# Fitting a minibinder to a Legionella phosphoribohydrolase

This site on cytokinin riboside 5'-monophosphate phosphoribohydrolase from Legionella posed a mixed chemical problem. Small and nonpolar residues lay among lysine, arginine, histidine and exposed backbone, so a binder had to bury hydrocarbon without stranding polar groups.

Target sequence: MKTICVYLGANPGNNDSFKHAVIELAHEIVKLNLSLVYGGSSLGLMGLLATTVKARGGKAIGVITNYLIDKEKPLATLDKLYVVDSMQERKQLMQQLADFFVVVPGGLGTLEEAIDTCNAIKIGQINKKIGFINVDGFFDSLFQFINNCKACGFLAHEYFTPEINPSVKALLKSLM

Starting minibinder, 63 residues: MSEEEKEIERLRKETQELAEEAEDKNMAQIFLEDLKAYGFSLEEIIAELKQARDAYREKLRQQ

Modelled complex:
Amino acid sequence: MKTICVYLGANPGNNDSFKHAVIELAHEIVKLNLSLVYGGSSLGLMGLLATTVKARGGKAIGVITNYLIDKEKPLATLDKLYVVDSMQERKQLMQQLADFFVVVPGGLGTLEEAIDTCNAIKIGQINKKIGFINVDGFFDSLFQFINNCKACGFLAHEYFTPEINPSVKALLKSLM
Amino acid sequence: MSEEEKEIERLRKETQELAEEAEDKNMAQIFLEDLKAYGFSLEEIIAELKQARDAYREKLRQQ
Repeated sequence: MKTICVYLGANPGNNDSFKHAVIELAHEIVKLNLSLVYGGSSLGLMGLLATTVKARGGKAIGVITNYLIDKEKPLATLDKLYVVDSMQERKQLMQQLADFFVVVPGGLGTLEEAIDTCNAIKIGQINKKIGFINVDGFFDSLFQFINNCKACGFLAHEYFTPEINPSVKALLKSLM
Repeated sequence: MSEEEKEIERLRKETQELAEEAEDKNMAQIFLEDLKAYGFSLEEIIAELKQARDAYREKLRQQ
């Protein structure tokens, strides 16, 4: 059984496209017999993802810091909850558990997790794929910035080729 | 209780029973509460609960 790590927001976002993408992603995770690894929160899109996966009989694994437990209230029904002492340990363990990574729209925490993983892949610390679910063009500005890095000589093209797609199904097919 | 609300409760209960038969921790009530909190329509909630039920039926068939 392969493991998908999902980075996504602790907030619901401001339109219906985000919640529908999360529901579709949860369906594909269970359909493809993947285990979910995520930040462990019951809040926002993280909560919706985990409850949908679990409601369909899937496997969900959370990784959370000890100091976020009271605020983010991890679901008691998770198959496993790893509690770590720092955000760095949280990211490292999520990266170790996963076979590949998917990024759903979110805030600065989601972006930080995604870019940390992209850099780990770029420098060869992780030999795994990452992809972005581009709901309503959410990541267009980020990918334009990445293209600027390449065009200005700060990022070689062959070292950084993350996947991006508005379709959940198409993105997962490209990563698997 | 509307017909849609009756269907939702039947599906939630059936999904919970199937999950218990599969020896799995059941999320049907929490899932329903999340769907409502995110403003999913009753029709959408029915569709989601049917898919959850069917997923557990398949899981039990493979045991």

Every structure and verdict on binding here was computed, not measured. Each step was made on the current lead, initially the starting design.

## Step 1: D24K, Q51E, A55Q, K59T

Following these replacements, the predicted complex was less stable. In the binder's third helix, Gln51 and Ala55 had rested against target Arg56, with Gln51 also hydrogen bonding to it. Binder Lys59 had bonded to the backbone of target Gly57, which binder Asp24 only grazed. The variant had no reliable placement, so the responsible change remained unknown.

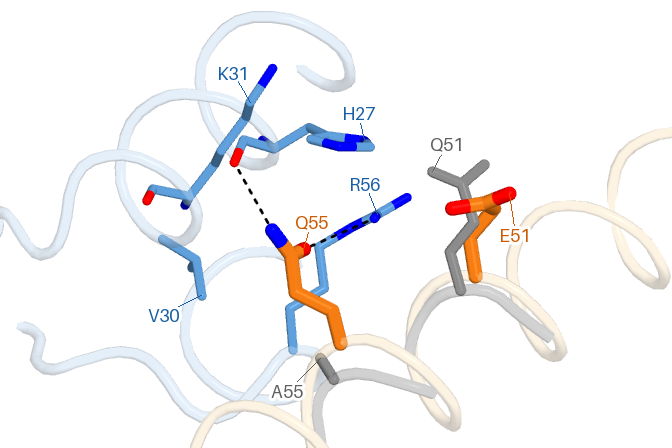
A55Q and Q51E near target His27, Val30, Lys31 and Arg56, with old side chains gray, new ones orange and target residues blue. Only one of the repeated predictions is pictured each time, with dashes for its possible hydrogen bonds; some don't hold up in repeat predictions, and the text doesn't count them.

## Step 2: M27S, E48M, Y56L, K59Y

This form was predicted to perform far worse than the current lead. Binder Met27 had covered target Thr51, Lys54, Ala55 and Thr77, while the other replaced residues had hydrogen bonded to target His27 and the backbone of Lys54 and Gly57. Losing nonpolar bulk and polar partners together probably contributed.

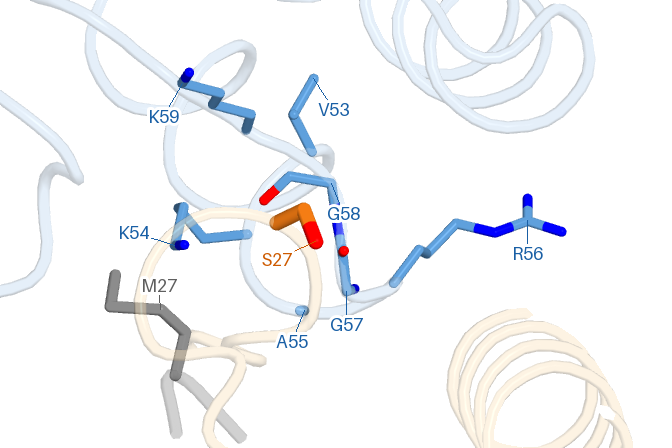
M27S, overlaid on the earlier pose, beside target Lys54, Ala55 and Arg56.

## Step 3: E48P

E48P was a large loss for predicted binding. Binder Glu48, in the third helix, had hydrogen bonded to target His27. Proline cannot supply that bond and lacks the amide hydrogen a helix relies on, so it may also have distorted the binder.

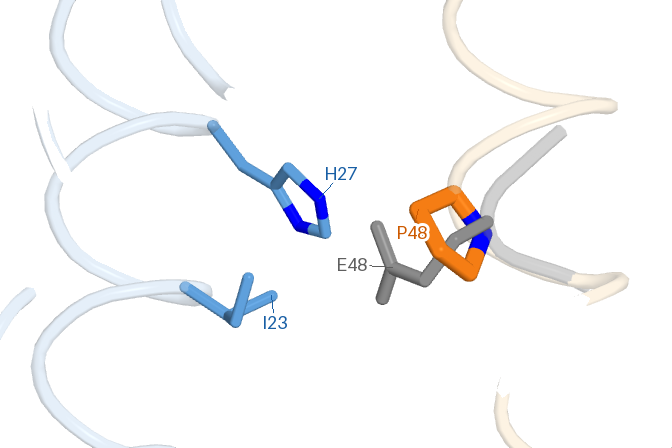
E48P, overlaid on the earlier pose, with target Ile23 and His27.

## Step 4: K25S, G39E

In the modelled complex, this variant bound less favorably than the current lead. Both positions lay in binder loops, with Lys25 leaning on target Thr77 and Gly39 brushing target Lys19. Serine's shorter reach or the loss of glycine's flexibility could have mattered, but no dependable pose emerged.

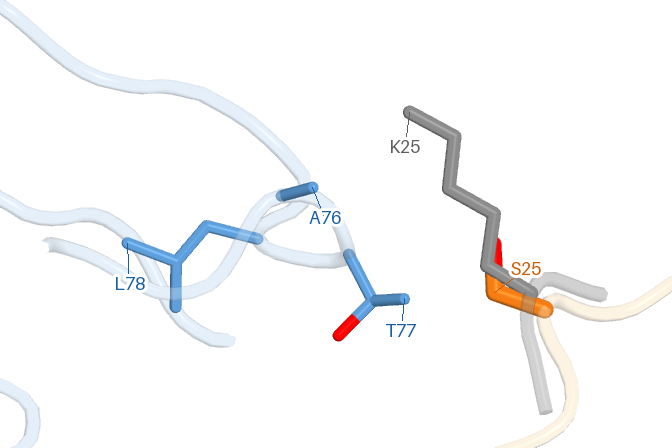
K25S beside target Ala76, Thr77 and Leu78.

## Step 5: F40M, E44Y

With F40M and E44Y, the computed complex was much less stable. The binder's loop residue Phe40 had lain against target Lys19, His20 and Ile23, and binder Glu44 had hydrogen bonded to that histidine. Replacing both the flat ring and the carboxylate plausibly loosened the whole patch.

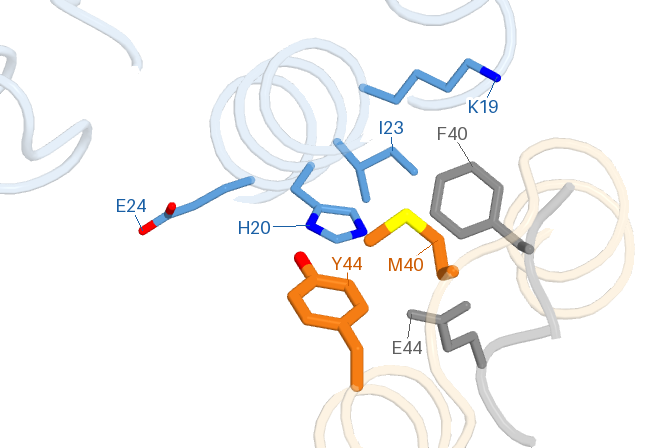
F40M and E44Y with target Lys19, His20, Ile23 and Glu24.

## Step 6: D24K, F31I, F40K, A55L

Against the target, this form fared far worse in prediction than the current lead. Binder Phe31, in the second helix, had covered target Thr52 and Ala55. Its ring and that of binder Phe40 were both removed, and F40K risked putting positive charge beside target Lys19. Those likely costs could not be separated from the other replacements.

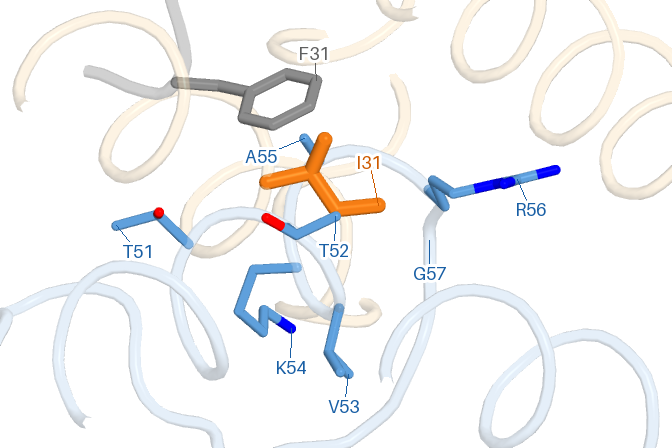
F31I, overlaid on the earlier pose, near target Thr51, Thr52 and Ala55.

## Step 7: A52Y, A55D

This pair was a heavy loss for computed binding. Both binder alanines had faced target Arg56 or its neighbor from the third helix. Aspartate might seem a natural partner for arginine, but it is a poor helix former, and the tyrosine may have lacked room.

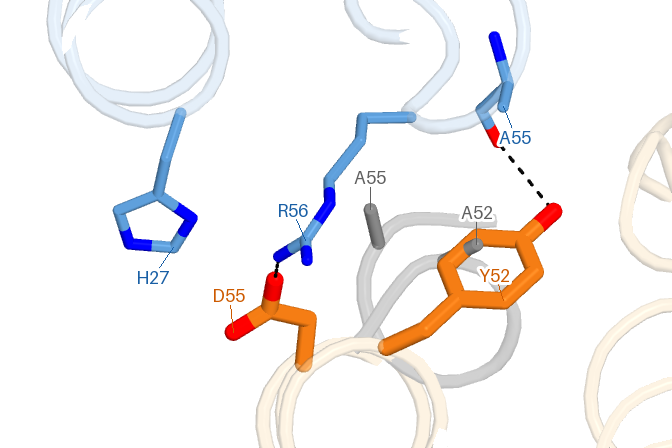
A52Y and A55D with target His27, Ala55 and Arg56.

## Step 8: D24H, Y38E

As modelled, this variant bound far less favorably than the current lead. Binder Tyr38, on the second helix, had nestled among target Pro12, Lys19, Gly44 and Leu48. Burying a carboxylate there would probably be costly, although D24H, at the interface rim, could also have contributed.

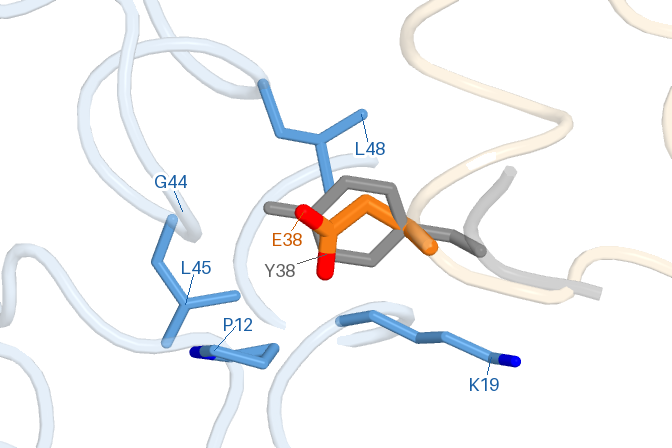
Y38E among target Pro12, Lys19, Gly44, Leu45 and Leu48.

## Step 9: M27I

Following M27I, the predicted complex was more stable, and this design became the current lead. In the binder's loop, Ile27 kept methionine's contacts with target Thr51, Lys54 and Ala55, though it and binder Lys25 let go of target Thr77.

Elsewhere, binder Phe31 reached target Thr51, binder Tyr56 reached target Ala55, and binder Tyr38 gained a hydrogen bond to the backbone of target Leu45. The shorter, branched side chain may have let the helices settle closer.

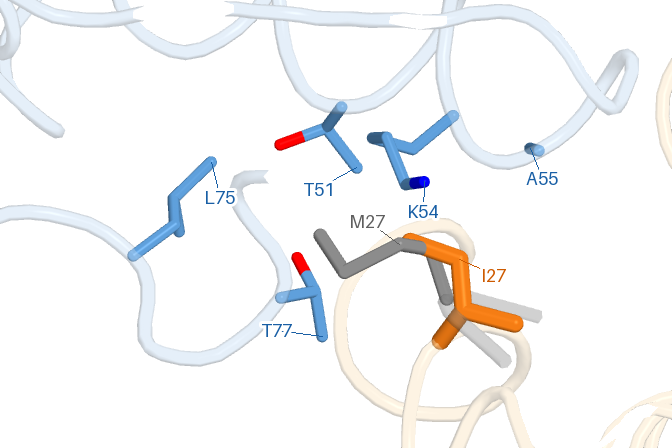
M27I with target Thr51, Lys54, Ala55, Leu75 and Thr77.

## Step 10: I30F, F31H

This form was computed to perform far worse than the current lead. Binder Phe31 had covered target Thr51, Thr52 and Ala55, whereas binder Ile30 made only glancing contact. Polar histidine may have suited those methyl-bearing residues poorly, or the new neighboring ring may have crowded the interface.

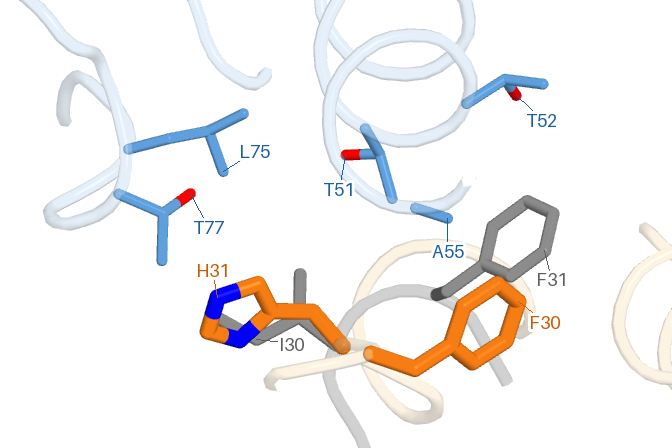
F31H and I30F near target Thr51, Thr52, Ala55, Leu75 and Thr77.

## Step 11: G39D, A52W

Together these were a large predicted loss for binding. The backbone of binder Gly39 had hydrogen bonded to target Lys19, and binder Ala52 had sat against target Ala55. With no credible new pose, a strained loop and an oversized tryptophan both remained possible explanations.

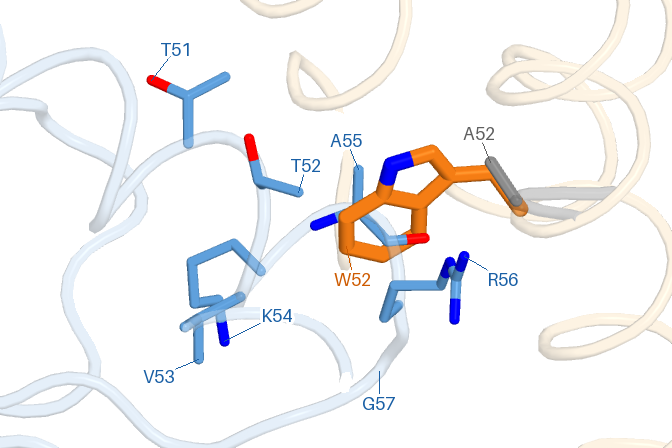
A52W, overlaid on the earlier pose, near target Thr52, Ala55 and Arg56.

## Step 12: E44D

In the computed complex, E44D bound less favorably than the current lead. Binder Glu44 had hydrogen bonded to target His20 from the third helix, but aspartate scarcely reached it. Binder Phe31 also lost contact with target Thr51. Since the charge was unchanged, side-chain length was the likely issue.

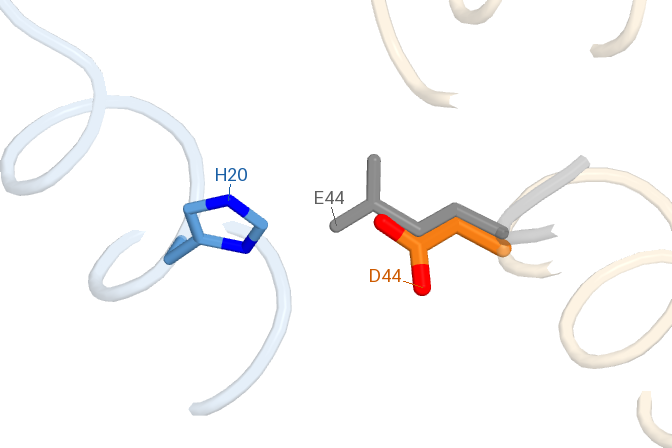
E44D beside target His20.

## Step 13: Y38M

After Y38M, the modelled complex was more stable, and the replacement was kept. Binder Met38 still touched target Pro12, Lys19 and Leu48, and its backbone still bonded to Lys19. Tyrosine's hydrogen bonds to the backbone of target Gly44 and Leu45 were gone. A flexible nonpolar chain perhaps fitted well enough to outweigh them, though the contacts alone did not explain the gain.

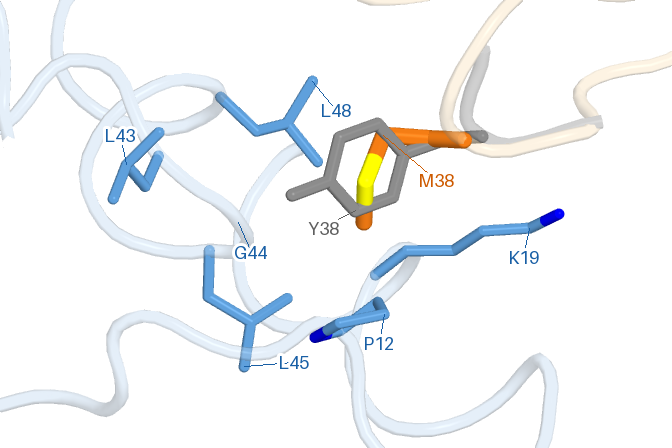
Y38M among target Pro12, Lys19, Gly44, Leu45 and Leu48.

## Step 14: K36R

The K36R form performed on a par with the current lead in prediction and was not adopted. Neither side chain held a steady target contact from this second-helix position. A salt bridge appeared between binder Glu48 and target Arg56, without evident benefit.

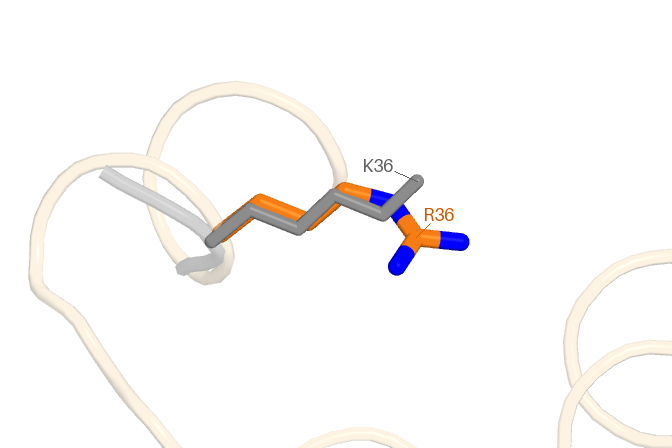
K36R, with no target residue close enough to be drawn.

## Step 15: K13E, K36R, L42K, E48Q

This set was a gain for predicted binding, and all four replacements were carried forward. Only binder position 48 steadily touched the target. Glutamine stayed against target Ile23 but hydrogen bonded to target Arg56, where glutamate had bonded to His27. That switch may have helped, as might the altered charges away from the interface.

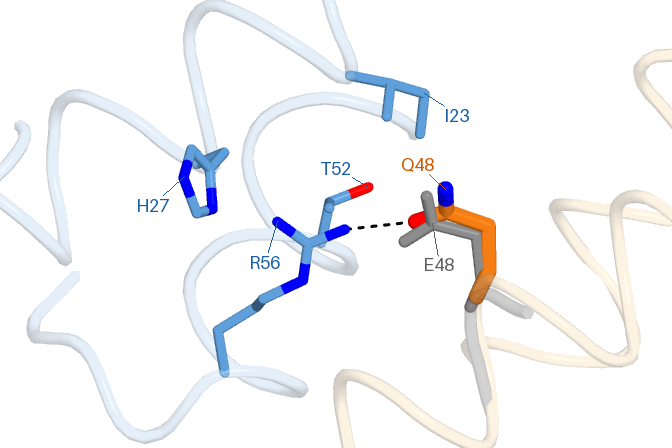
E48Q with target Ile23, His27, Thr52 and Arg56.

## Step 16: L35Y, M38R, A52Y, K59E

This variant was modelled as binding far less favorably than the current lead. M38R brought charge to the patch around target Pro12 and Leu48, and K59E removed the donor to the backbone of target Gly57. The tyrosines added bulk near target Leu48 and Ala55. Any of these could have disrupted the fit.

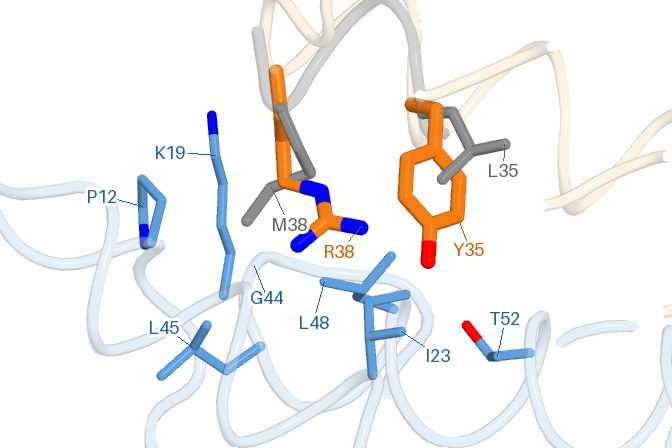
M38R and L35Y, overlaid on the earlier pose, near target Pro12, Lys19, Ile23 and Leu48.

## Step 17: Y56F

Following Y56F, the predicted complex was less stable. The ring on the binder's third helix still lay against target Ala55 and Gly57, but its hydrogen bond to the backbone of target Lys54 vanished. Only the hydroxyl had been removed, which suggested that this bond was worth keeping.

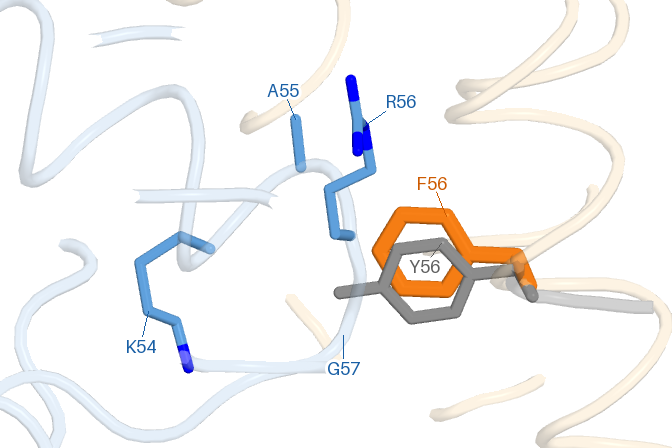
Y56F with target Lys54, Ala55, Arg56 and Gly57.

## Step 18: Y56E

The Y56E form was predicted to perform far worse than the current lead and could not be placed reliably. Glutamate offered neither tyrosine's donor nor its ring. The steeper drop than with phenylalanine suggested that the nearby target Lys54 and Arg56 did not make an acid a substitute for aromatic packing.

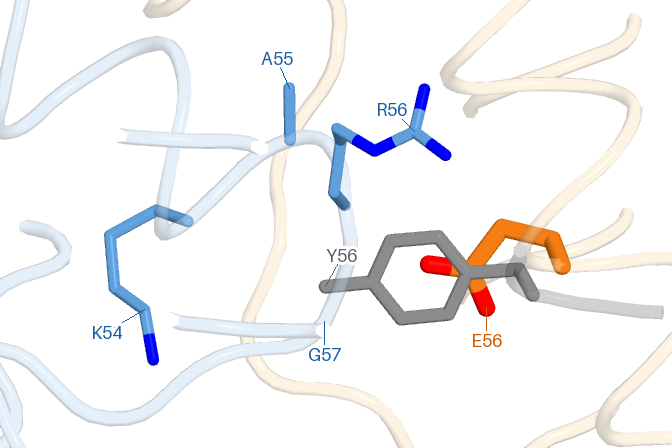
Y56E with target Lys54, Ala55, Arg56 and Gly57.

## Step 19: E23N, N26L

These loop replacements were a gain for computed binding, and both were kept. Binder Asn26 had only skimmed target Thr77, whereas Leu26 settled on target Lys54 and Ala55. Binder Ile27 left those residues for target Ala76, and binder Lys25 and Ile27 formed backbone hydrogen bonds to target Thr77.

The leucine seemed to have reseated the loop. Binder position 23 had no steady contact before or after, but it could have influenced the loop's shape.

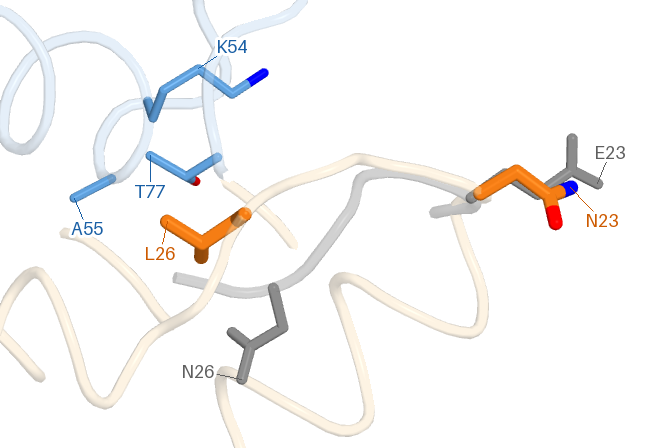
N26L and E23N with target Lys54, Ala55 and Thr77.

## The resulting design

The best design came from step 19 and carried K13E, E23N, N26L, M27I, K36R, Y38M, L42K and E48Q. Its predicted binding was far better than the starting design's, and its interface was modelled with confidence.

Final sequence: MSEEEKEIERLREETQELAEEANDKLIAQIFLEDLRAMGFSKEEIIAQLKQARDAYREKLRQQ

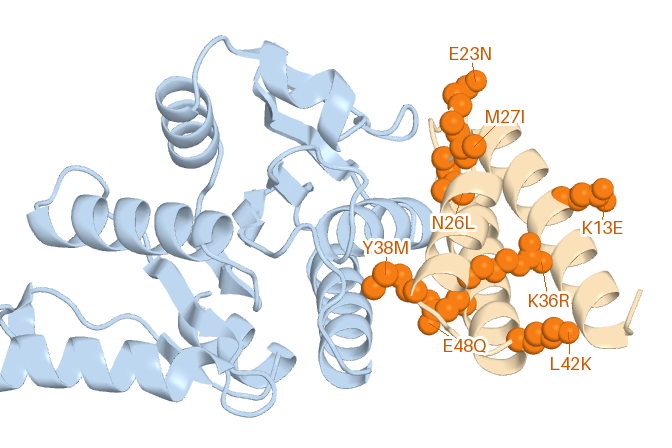
The whole final complex, with the target pale blue, the binder pale orange and side chains that differ from the start as orange spheres.

## What this target wanted from a binder

The predictions favored nonpolar side chains over two patches. Binder Leu26, Ile27 and Phe31 covered the region around target Thr51, Ala55 and Thr77, while binder Met38 and Phe40 covered target Pro12, Lys19, Ile23 and Leu48.

Among polar groups, they favored tyrosine at binder position 56, with both its ring and its hydroxyl. Glutamate was preferred to aspartate at position 44, although its bond to target His20 was absent from the final model. That model also paired binder Gln48 and Gln51 with target Arg56, binder Asp24 with target Lys54, binder Asp34 with target Thr51, and binder Lys59 with the backbone of target Gly57.

The predictions disfavored proline at binder position 48 and glutamate at 56. Less directly, since these came in combinations, they argued against charge at 38 or 40, replacing Phe31 or Gly39, and enlarging the binder's Ala52 or Ala55.